# Editing a nanobody against a bacterial heme-binding protein

The target was a heme-binding protein from Pseudomonadota. Its site was a mostly helical surface, with exposed hydrophobic side chains bordered by polar ones.

Target sequence: MKRFTLAVAFGLHLFCAPIASAAGVTQLQTLGADAAVRLTDAAKRFAEDRKLAVSIVVVDVSGHFLSGVRMDGAPFATFDVARGKAIASAATGGASGAELVKRYQANPIVFGQMSSLVYGGPVFPSQGSLGIYVGGRLVGAVGVSGGPSDVDEEIGRRGVVAIGATEAP

Starting nanobody: QVQLVESGGGLVQAGGSLRLSCAASGSVSSIDATGWYRQAPGKERELVAAIARRSPRTYYADSVKGRFTISRDNAKNTVYLQMNSLKPEDTAVYYCAALGMRDISGYWGQGTQVTVSS

Folding the sequences together gives this model.
């Protein structure tokens, strides 16, 4: 009996398990792991060409980790900062880190004191992160830390472009 | 836009209890966290308690921990502050505030007076 359940899971085709819509679920488009790895690799190669050692983190629309690297020579803290930057962009509907700095300065009390409650950790409003859009939809975010902040942003941008995505809808 | 309306303030004896309510209207789906601030005369406004809209995470200031409880009813778009074992130093105007992460917005209510007499 248990073995027949596994055989149904291998119906092979196409998407093979029935979509489980009966429990009030919905479909969520988010960046896939293979695309996240390609994004990370392209960003890393751009940083290498610039002689920079950075951390790069890609998260899905919910702020959950998909792919990342701390390059040789990047200080260990850069991974956590890159992750916090990526989460900040995902949490704010795709706002870039540069935009988040402006918004934080406009609403510092409530944003500064309560934003960490939403994701259980610091929201890092600092330049060096971008939303990732495919077909006009936000599908994730990328964060970079370890270089000058405008260069960190450009490293992330090069990864986004490399997978055929955009940084705006 | 989000509008916040506080209720439940008043005069109470020390050791007593009050329950504050914060009803939200407008673009309420944009709210990700709601908190209670208080401001006594001549003091800065301080965060007393806060609750996430979509997780069980809460915050309490040390001065109220064990005496105050924040809770929510998302179906009614209302956040509550149960204040027990009230002390005269709890006397303040209590403000509801809401955070929307997606539009990076902070909203404030008008405030409700809580007065604790000895």
């Amino acid at each position: 009996m248990k073995r027949f359940t596994l055989a149904v899971a291998f119906g092979l085709h196409l998407f093979c398990a029935p979509i489980a819509s009966a429990a009030g679920v919905t479909q969520l488009q988010t960046l896939g792991a293979d695309a996240a790895v390609r994004l990370t690799d392209a960003a890393k190669r751009f940083a290498e060409d610039r002689k920079l050692a950075v951390s790069i983190v890609v998260v899905d629309v919910s702020g959950h980790f998909l792919s990342g690297v701390r390059m040789d020579g990047a200080p260990f803290a850069t991974f956590d900062v890159a992750r916090g930057k990526a989460i900040a962009s995902a949490a704010t509907g795709g706002a870039s880190g540069a935009e988040l700095v402006k918004r934080y300065q406009a609403n510092p009390i409530v944003f500064g004191q309560m934003s960490s409650l939403v994701y259980g950790g610091p929201v890092f409003p600092s330049q060096g992160s971008l939303g990732i859009y495919v077909g006009g939809r936000l599908v994730g975010a990328v964060g970079v830390s370890g270089g000058p902040s405008d260069v960190d942003e450009e490293i992330g941008r090069r990864g986004v472009v490399a997978i055929g995505a955009t940084e705006a809808p | 836009q989000v509008q916040l309306v506080e209720s439940g303030g008043g005069l109470v004896q020390a050791g007593g209890s009050l329950r504050l309510s914060c009803a939200a209207s407008g673009s309420v789906s944009s709210i990700d966290a709601t908190g209670w601030y208080r401001q006594a005369p001549g003091k800065e406004r301080e965060l007393v308690a806060a609750i996430a809209r979509r997780s069980p995470r809460t915050y309490y200031a040390d001065s109220v921990k064990g005496r105050f409880t924040i809770s929510r009813d998302n179906a009614k778009n209302t956040v509550y502050l149960q204040m027990n074992s009230l002390k005269p130093e709890d006397t303040a105007v209590y403000y509801c505030a809401a955070l929307g992460m997606r539009d990076i917005s902070g909203y404030w209510g008008q405030g409700t007076q809580v007065t604790v007499s000895s």

Residues are numbered sequentially along each chain, not by an antibody scheme. All structures and binding outcomes here came from computer prediction, not measurement. Each round edited the parent sequence, the best design up to then, and was compared with it.

## CDR contacts along the target helix

Round 1 put L99→Y in CDR3, a probable impairment to binding in the prediction. Binder L99 had packed against target V110, F111, M114 and S115, whereas the mutant had no reliable pose. A large, hydroxyl-bearing ring may have fitted poorly on this mostly nonpolar patch.

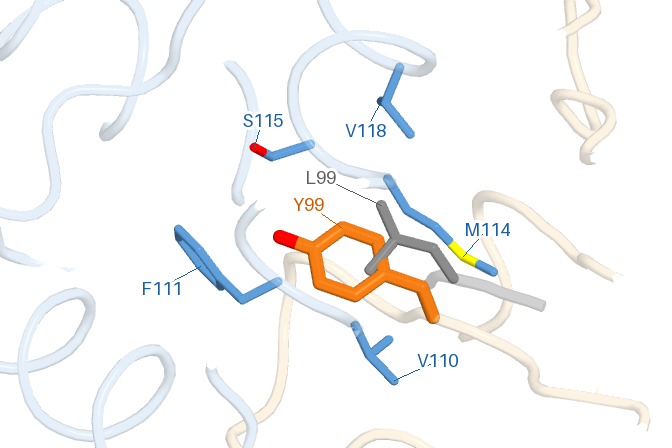
L99→Y near target V110, F111, M114 and S115, with the old side chain gray, the new one orange and target residues blue. The close-ups each come from a single predicted structure, whose polar contacts are dashed; only those that persist from model to model count as bonds in the text.

In round 2, the R57→M, L99→I mutant was expected to bind less avidly than the parent sequence. No dependable pose emerged. In CDR2, R57 had hydrogen-bonded to the backbone of target L117 and V118, which a methionine side chain cannot do. Isoleucine also changed the shape at 99, so either edit could have been responsible.

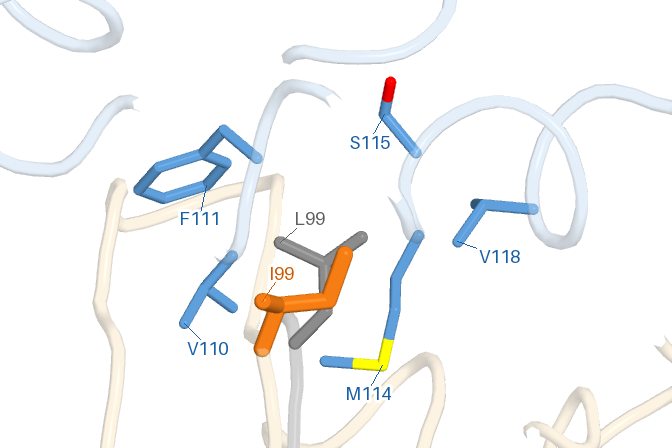
L99→I beside target V110, F111, M114 and S115.

With A50→Y in round 3, the nanobody's predicted hold loosened. The methyl group of A50, in CDR2, had rested on target M114. The mutant could not be placed confidently, perhaps because there was no room for a ring.

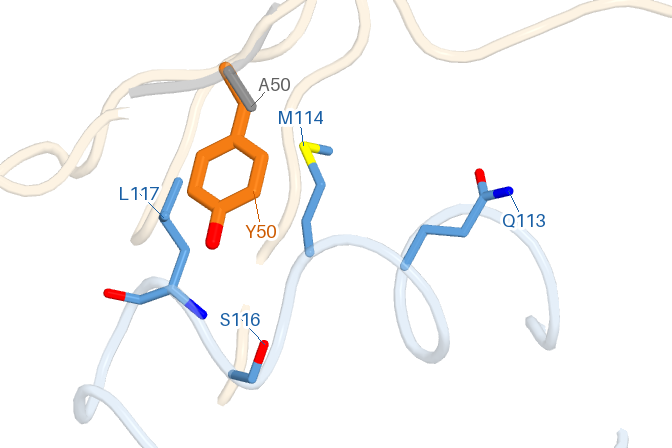
A50→Y laid onto the earlier design's pose, near target Q113, M114 and L117.

Round 4 paired A50→V with R57→L, and the prediction again pointed to impairment. The pose was uncertain. Valine added bulk against target M114 while leucine removed the donors for the backbone hydrogen bonds, and their effects could not be separated.

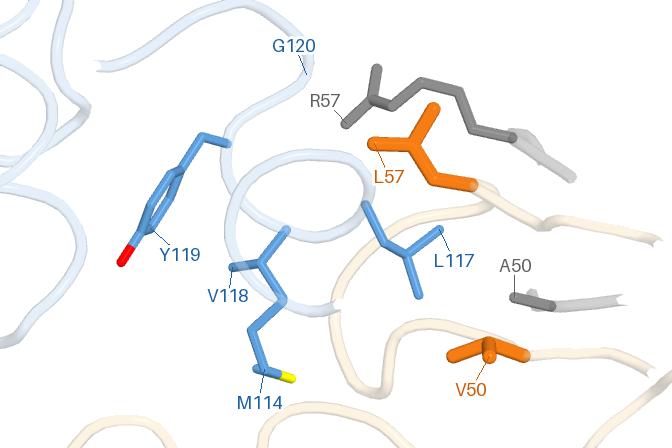
R57→L and A50→V with target M114, L117, V118 and G120.

The round 5 mutant, A98→L with R102→N, was predicted to bind less avidly. Binder A98 had only grazed target V110 and M114, and binder R102 had brushed target A91, T92, G93 and R103. Such faint contacts did not explain why the mutant lacked a convincing pose.

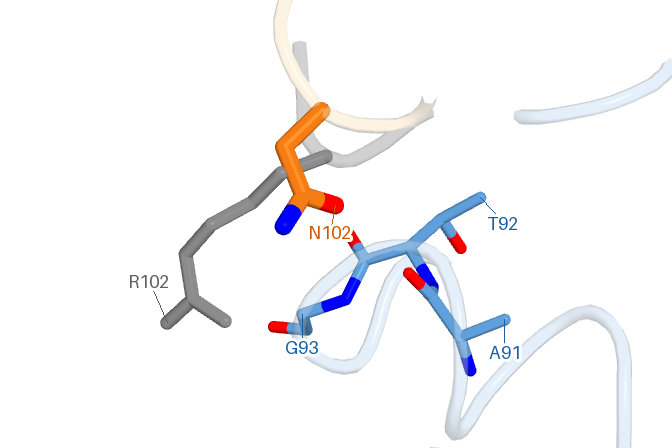
R102→N near target A91, T92 and G93.

With A50→M in round 6, the modelled grip weakened. Even a flexible hydrophobic chain gave no trustworthy pose, which suggested that space beside target M114 was tight.

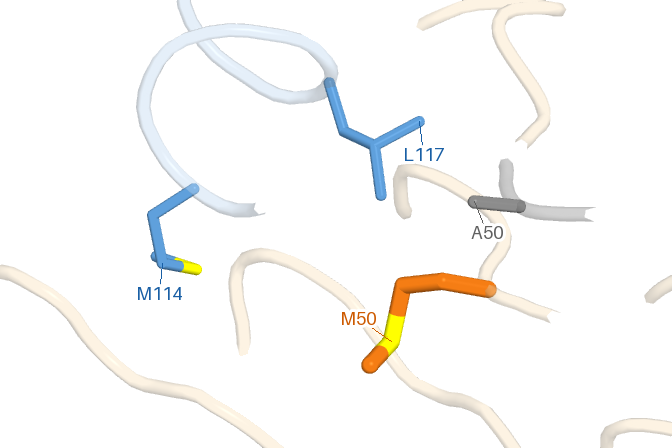
A50→M beside target M114 and L117.

Round 7 combined G35→P and A50→G, with impairment the predicted result. Binder G35, in CDR1, had lightly touched target M114, and the mutant's placement was unresolved. Proline may have distorted the strand, or removing the methyl at 50 may have cost useful packing.

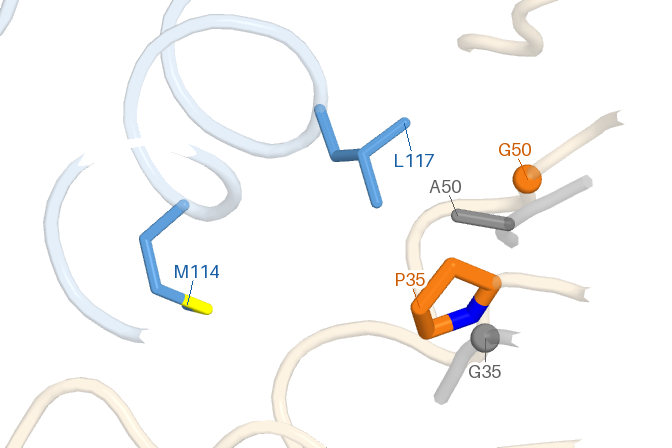
A50→G and G35→P near target M114 and L117.

## The CDR3 patch and the CDR2 edge

In round 8, the I104→M mutant was expected to bind more avidly, and it became the parent sequence. Binder I104 had packed on target T92, L100, R103 and F111, with a backbone hydrogen bond to target N107. Methionine kept all of these and also reached target Y104 and P125, plausibly because it is longer and unbranched. Binder A33 also gained packing on target M114.

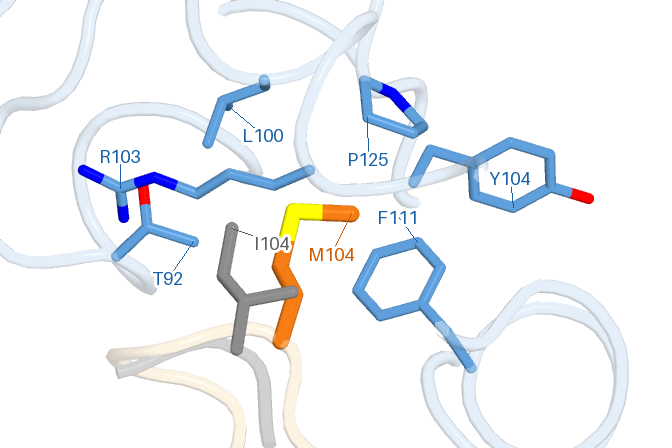
I104→M among target T92, L100, R103, Y104, F111 and P125.

With Y59→R and S105→E in round 9, the predicted hold tightened, and both edits were kept. Binder Y59 had only skimmed target L117, whereas arginine packed on it and hydrogen-bonded to the backbone of target Q113. Binder position 105 stayed in marginal contact with target N107, and binder R102 lost a backbone hydrogen bond to target R103. The contacts favored arginine as the explanation, though this round did not isolate it.

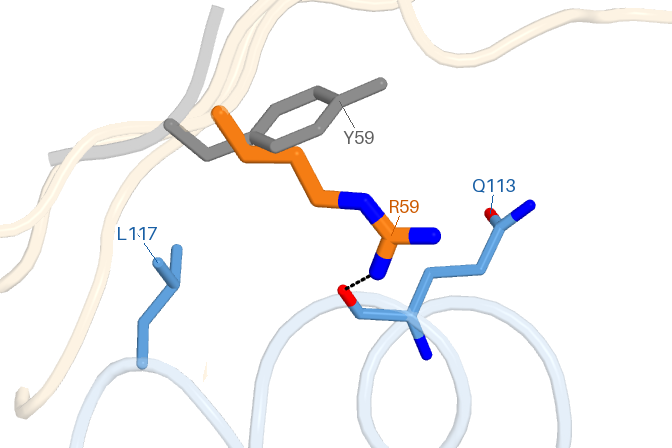
Y59→R beside target Q113 and L117.

Round 10 brought G35→Q and R57→K, and a severe predicted impairment. No credible pose remained. Glutamine may have crowded target M114, while lysine, despite its charge, lacks the branched hydrogen-bonding group that R57 had offered the backbone of target L117.

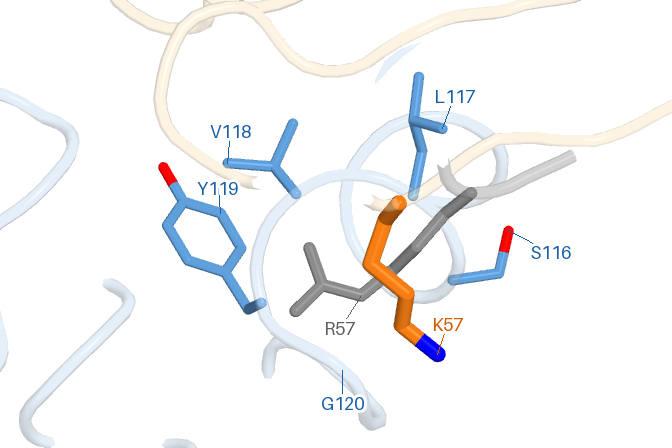
R57→K near target L117, V118, Y119 and G120.

The R59→K, A98→V mutant of round 11 was computed to bind less avidly. Lysine kept the bond to target Q113 and the packing on L117, and valine still only grazed target V110 and M114. Binder R102 regained its hydrogen bond, but binder M101 and M104 lost target V123 and P125, respectively. The cost may have lain in this looser CDR3 packing.

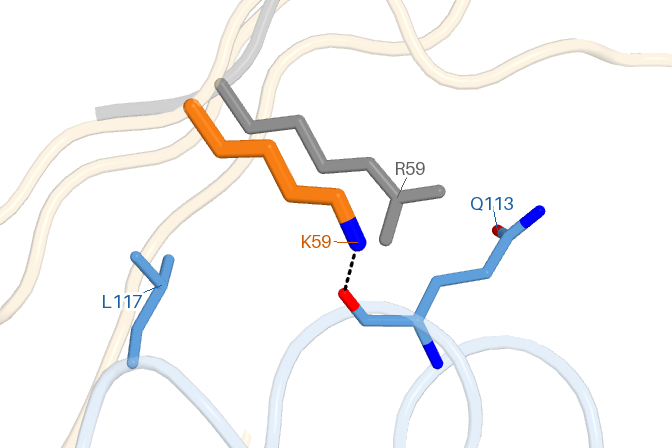
R59→K beside target Q113 and L117.

With S55→A and G100→V in round 12, the modelled hold strengthened, and the pair entered the parent sequence. Binder position 55 lost its faint touch on target L117, and binder position 100 had no consistent contact before or after. The contacts left this gain unexplained.

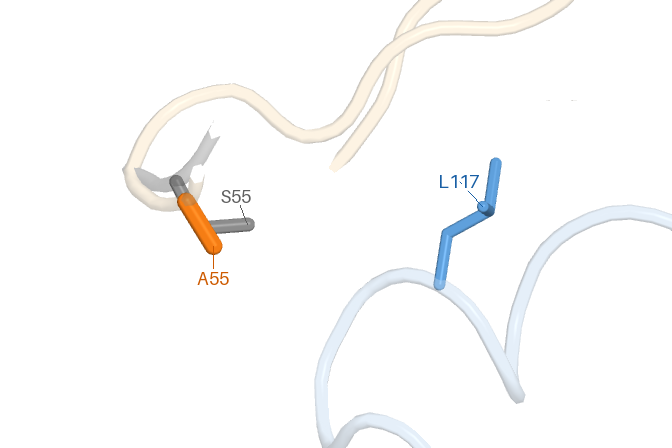
S55→A near target L117.

Round 13 tested the reversion M104→I, a probable impairment according to the model. Isoleucine kept target L100, R103 and F111 but lost T92, Y104 and P125. A hydrogen bond that binder R59 had by then formed with target S116 also disappeared. As in round 8, methionine seemed to fill this patch better.

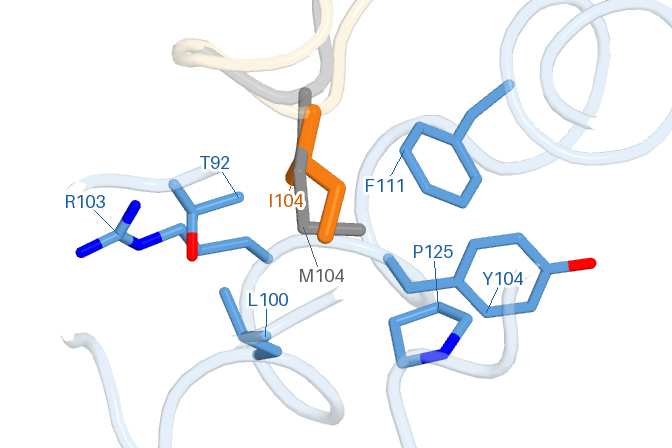
M104→I among target T92, L100, R103, Y104, F111 and P125.

In round 14, the T34→M, R59→Y mutant was expected to bind far less avidly. Tyrosine packed on target L117 but made neither of arginine's hydrogen bonds, to the target's Q113 backbone and S116. Binder position 34 stayed at the fringe of target M114, while binder A33 and M101 lost target M114 and A91, respectively. The missing bonds were a plausible cause.

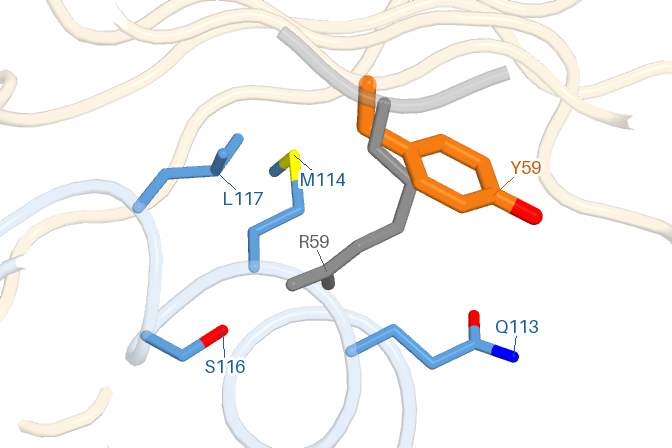
R59→Y with target Q113, M114, S116 and L117.

## CDR1 and CDR3 around target V110 to V118

With D32→S and G106→S in round 15, the predicted hold tightened, and both edits were carried forward. Binder G106 had scarcely met target V110, but serine packed on it and hydrogen-bonded to target N107. Binder position 32 still packed on target V118, now without a charge beside that nonpolar side chain. Binder Y37 gained target M114, and binder M101 lost target V123. Either serine, or both, could have helped.

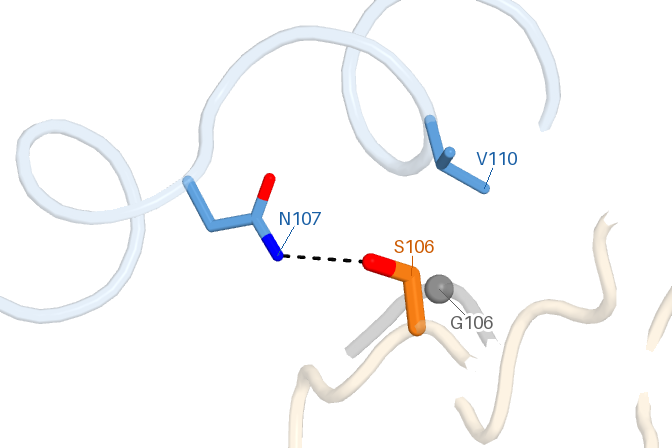
G106→S beside target N107 and V110.

Round 16 tried L99→I alone, a large predicted impairment. Isoleucine kept target F111, M114 and S115 but lost V110, and binder Y37 lost target M114. The two side chains are isomers, so the patch appeared sensitive to shape, consistent with the tyrosine result.

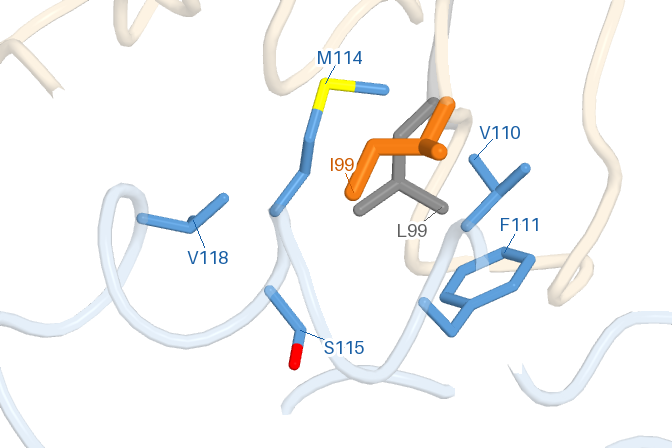
L99→I against target V110, F111, M114 and S115.

The S32→N, T34→M mutant of round 17 was expected to bind about as well as the parent sequence, which was retained. Asparagine packed on target V118 as serine had, and binder position 34 remained peripheral to target M114. This tolerance hinted that R59→Y had caused the loss in round 14.

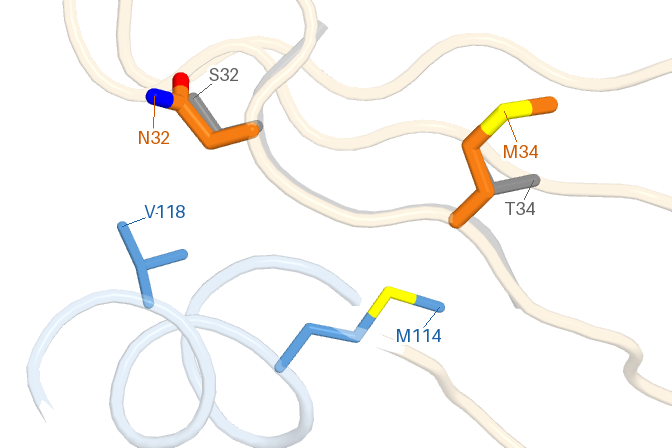
S32→N and T34→M near target M114 and V118.

## The interface as a whole

The best design came from round 15 and carried D32→S, S55→A, Y59→R, G100→V, I104→M, S105→E and G106→S. It was predicted to bind far better than the starting nanobody, with a confidently modelled interface.

Final nanobody: QVQLVESGGGLVQAGGSLRLSCAASGSVSSISATGWYRQAPGKERELVAAIARRAPRTRYADSVKGRFTISRDNAKNTVYLQMNSLKPEDTAVYYCAALVMRDMESYWGQGTQVTVSS

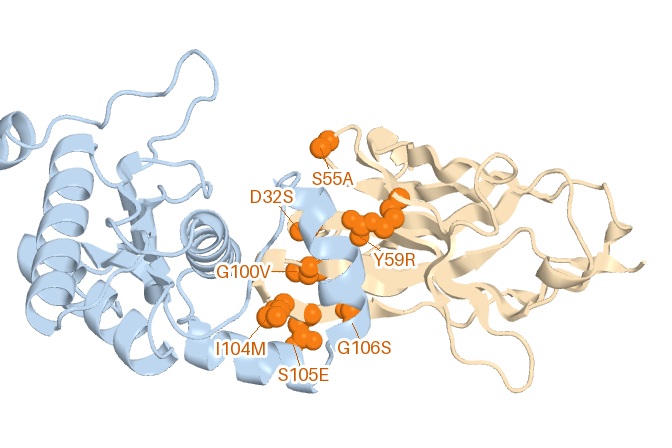
The final complex, with the target pale blue, the binder pale orange and side chains that differ from the start as orange spheres.

The predictions favored closely fitted hydrophobic side chains over target V110, F111 and M114: leucine at binder 99, alanine at 50, and methionine at 104 reaching toward target Y104 and P125. Binder M101 and framework residues Y37, L47 and W108 also carried the interface, but were never varied.

Around that core, the favored designs had arginines at binder 57 and 59, hydrogen-bonding to the target backbone at Q113, L117 and V118. They also had serine at 106 to meet target N107 and a small neutral residue at 32, though all these preferences rested on paired edits. The predictions argued against tyrosine or isoleucine at binder 99, isoleucine at 104, bulk at 50 and, less certainly, replacing G35 or either arginine.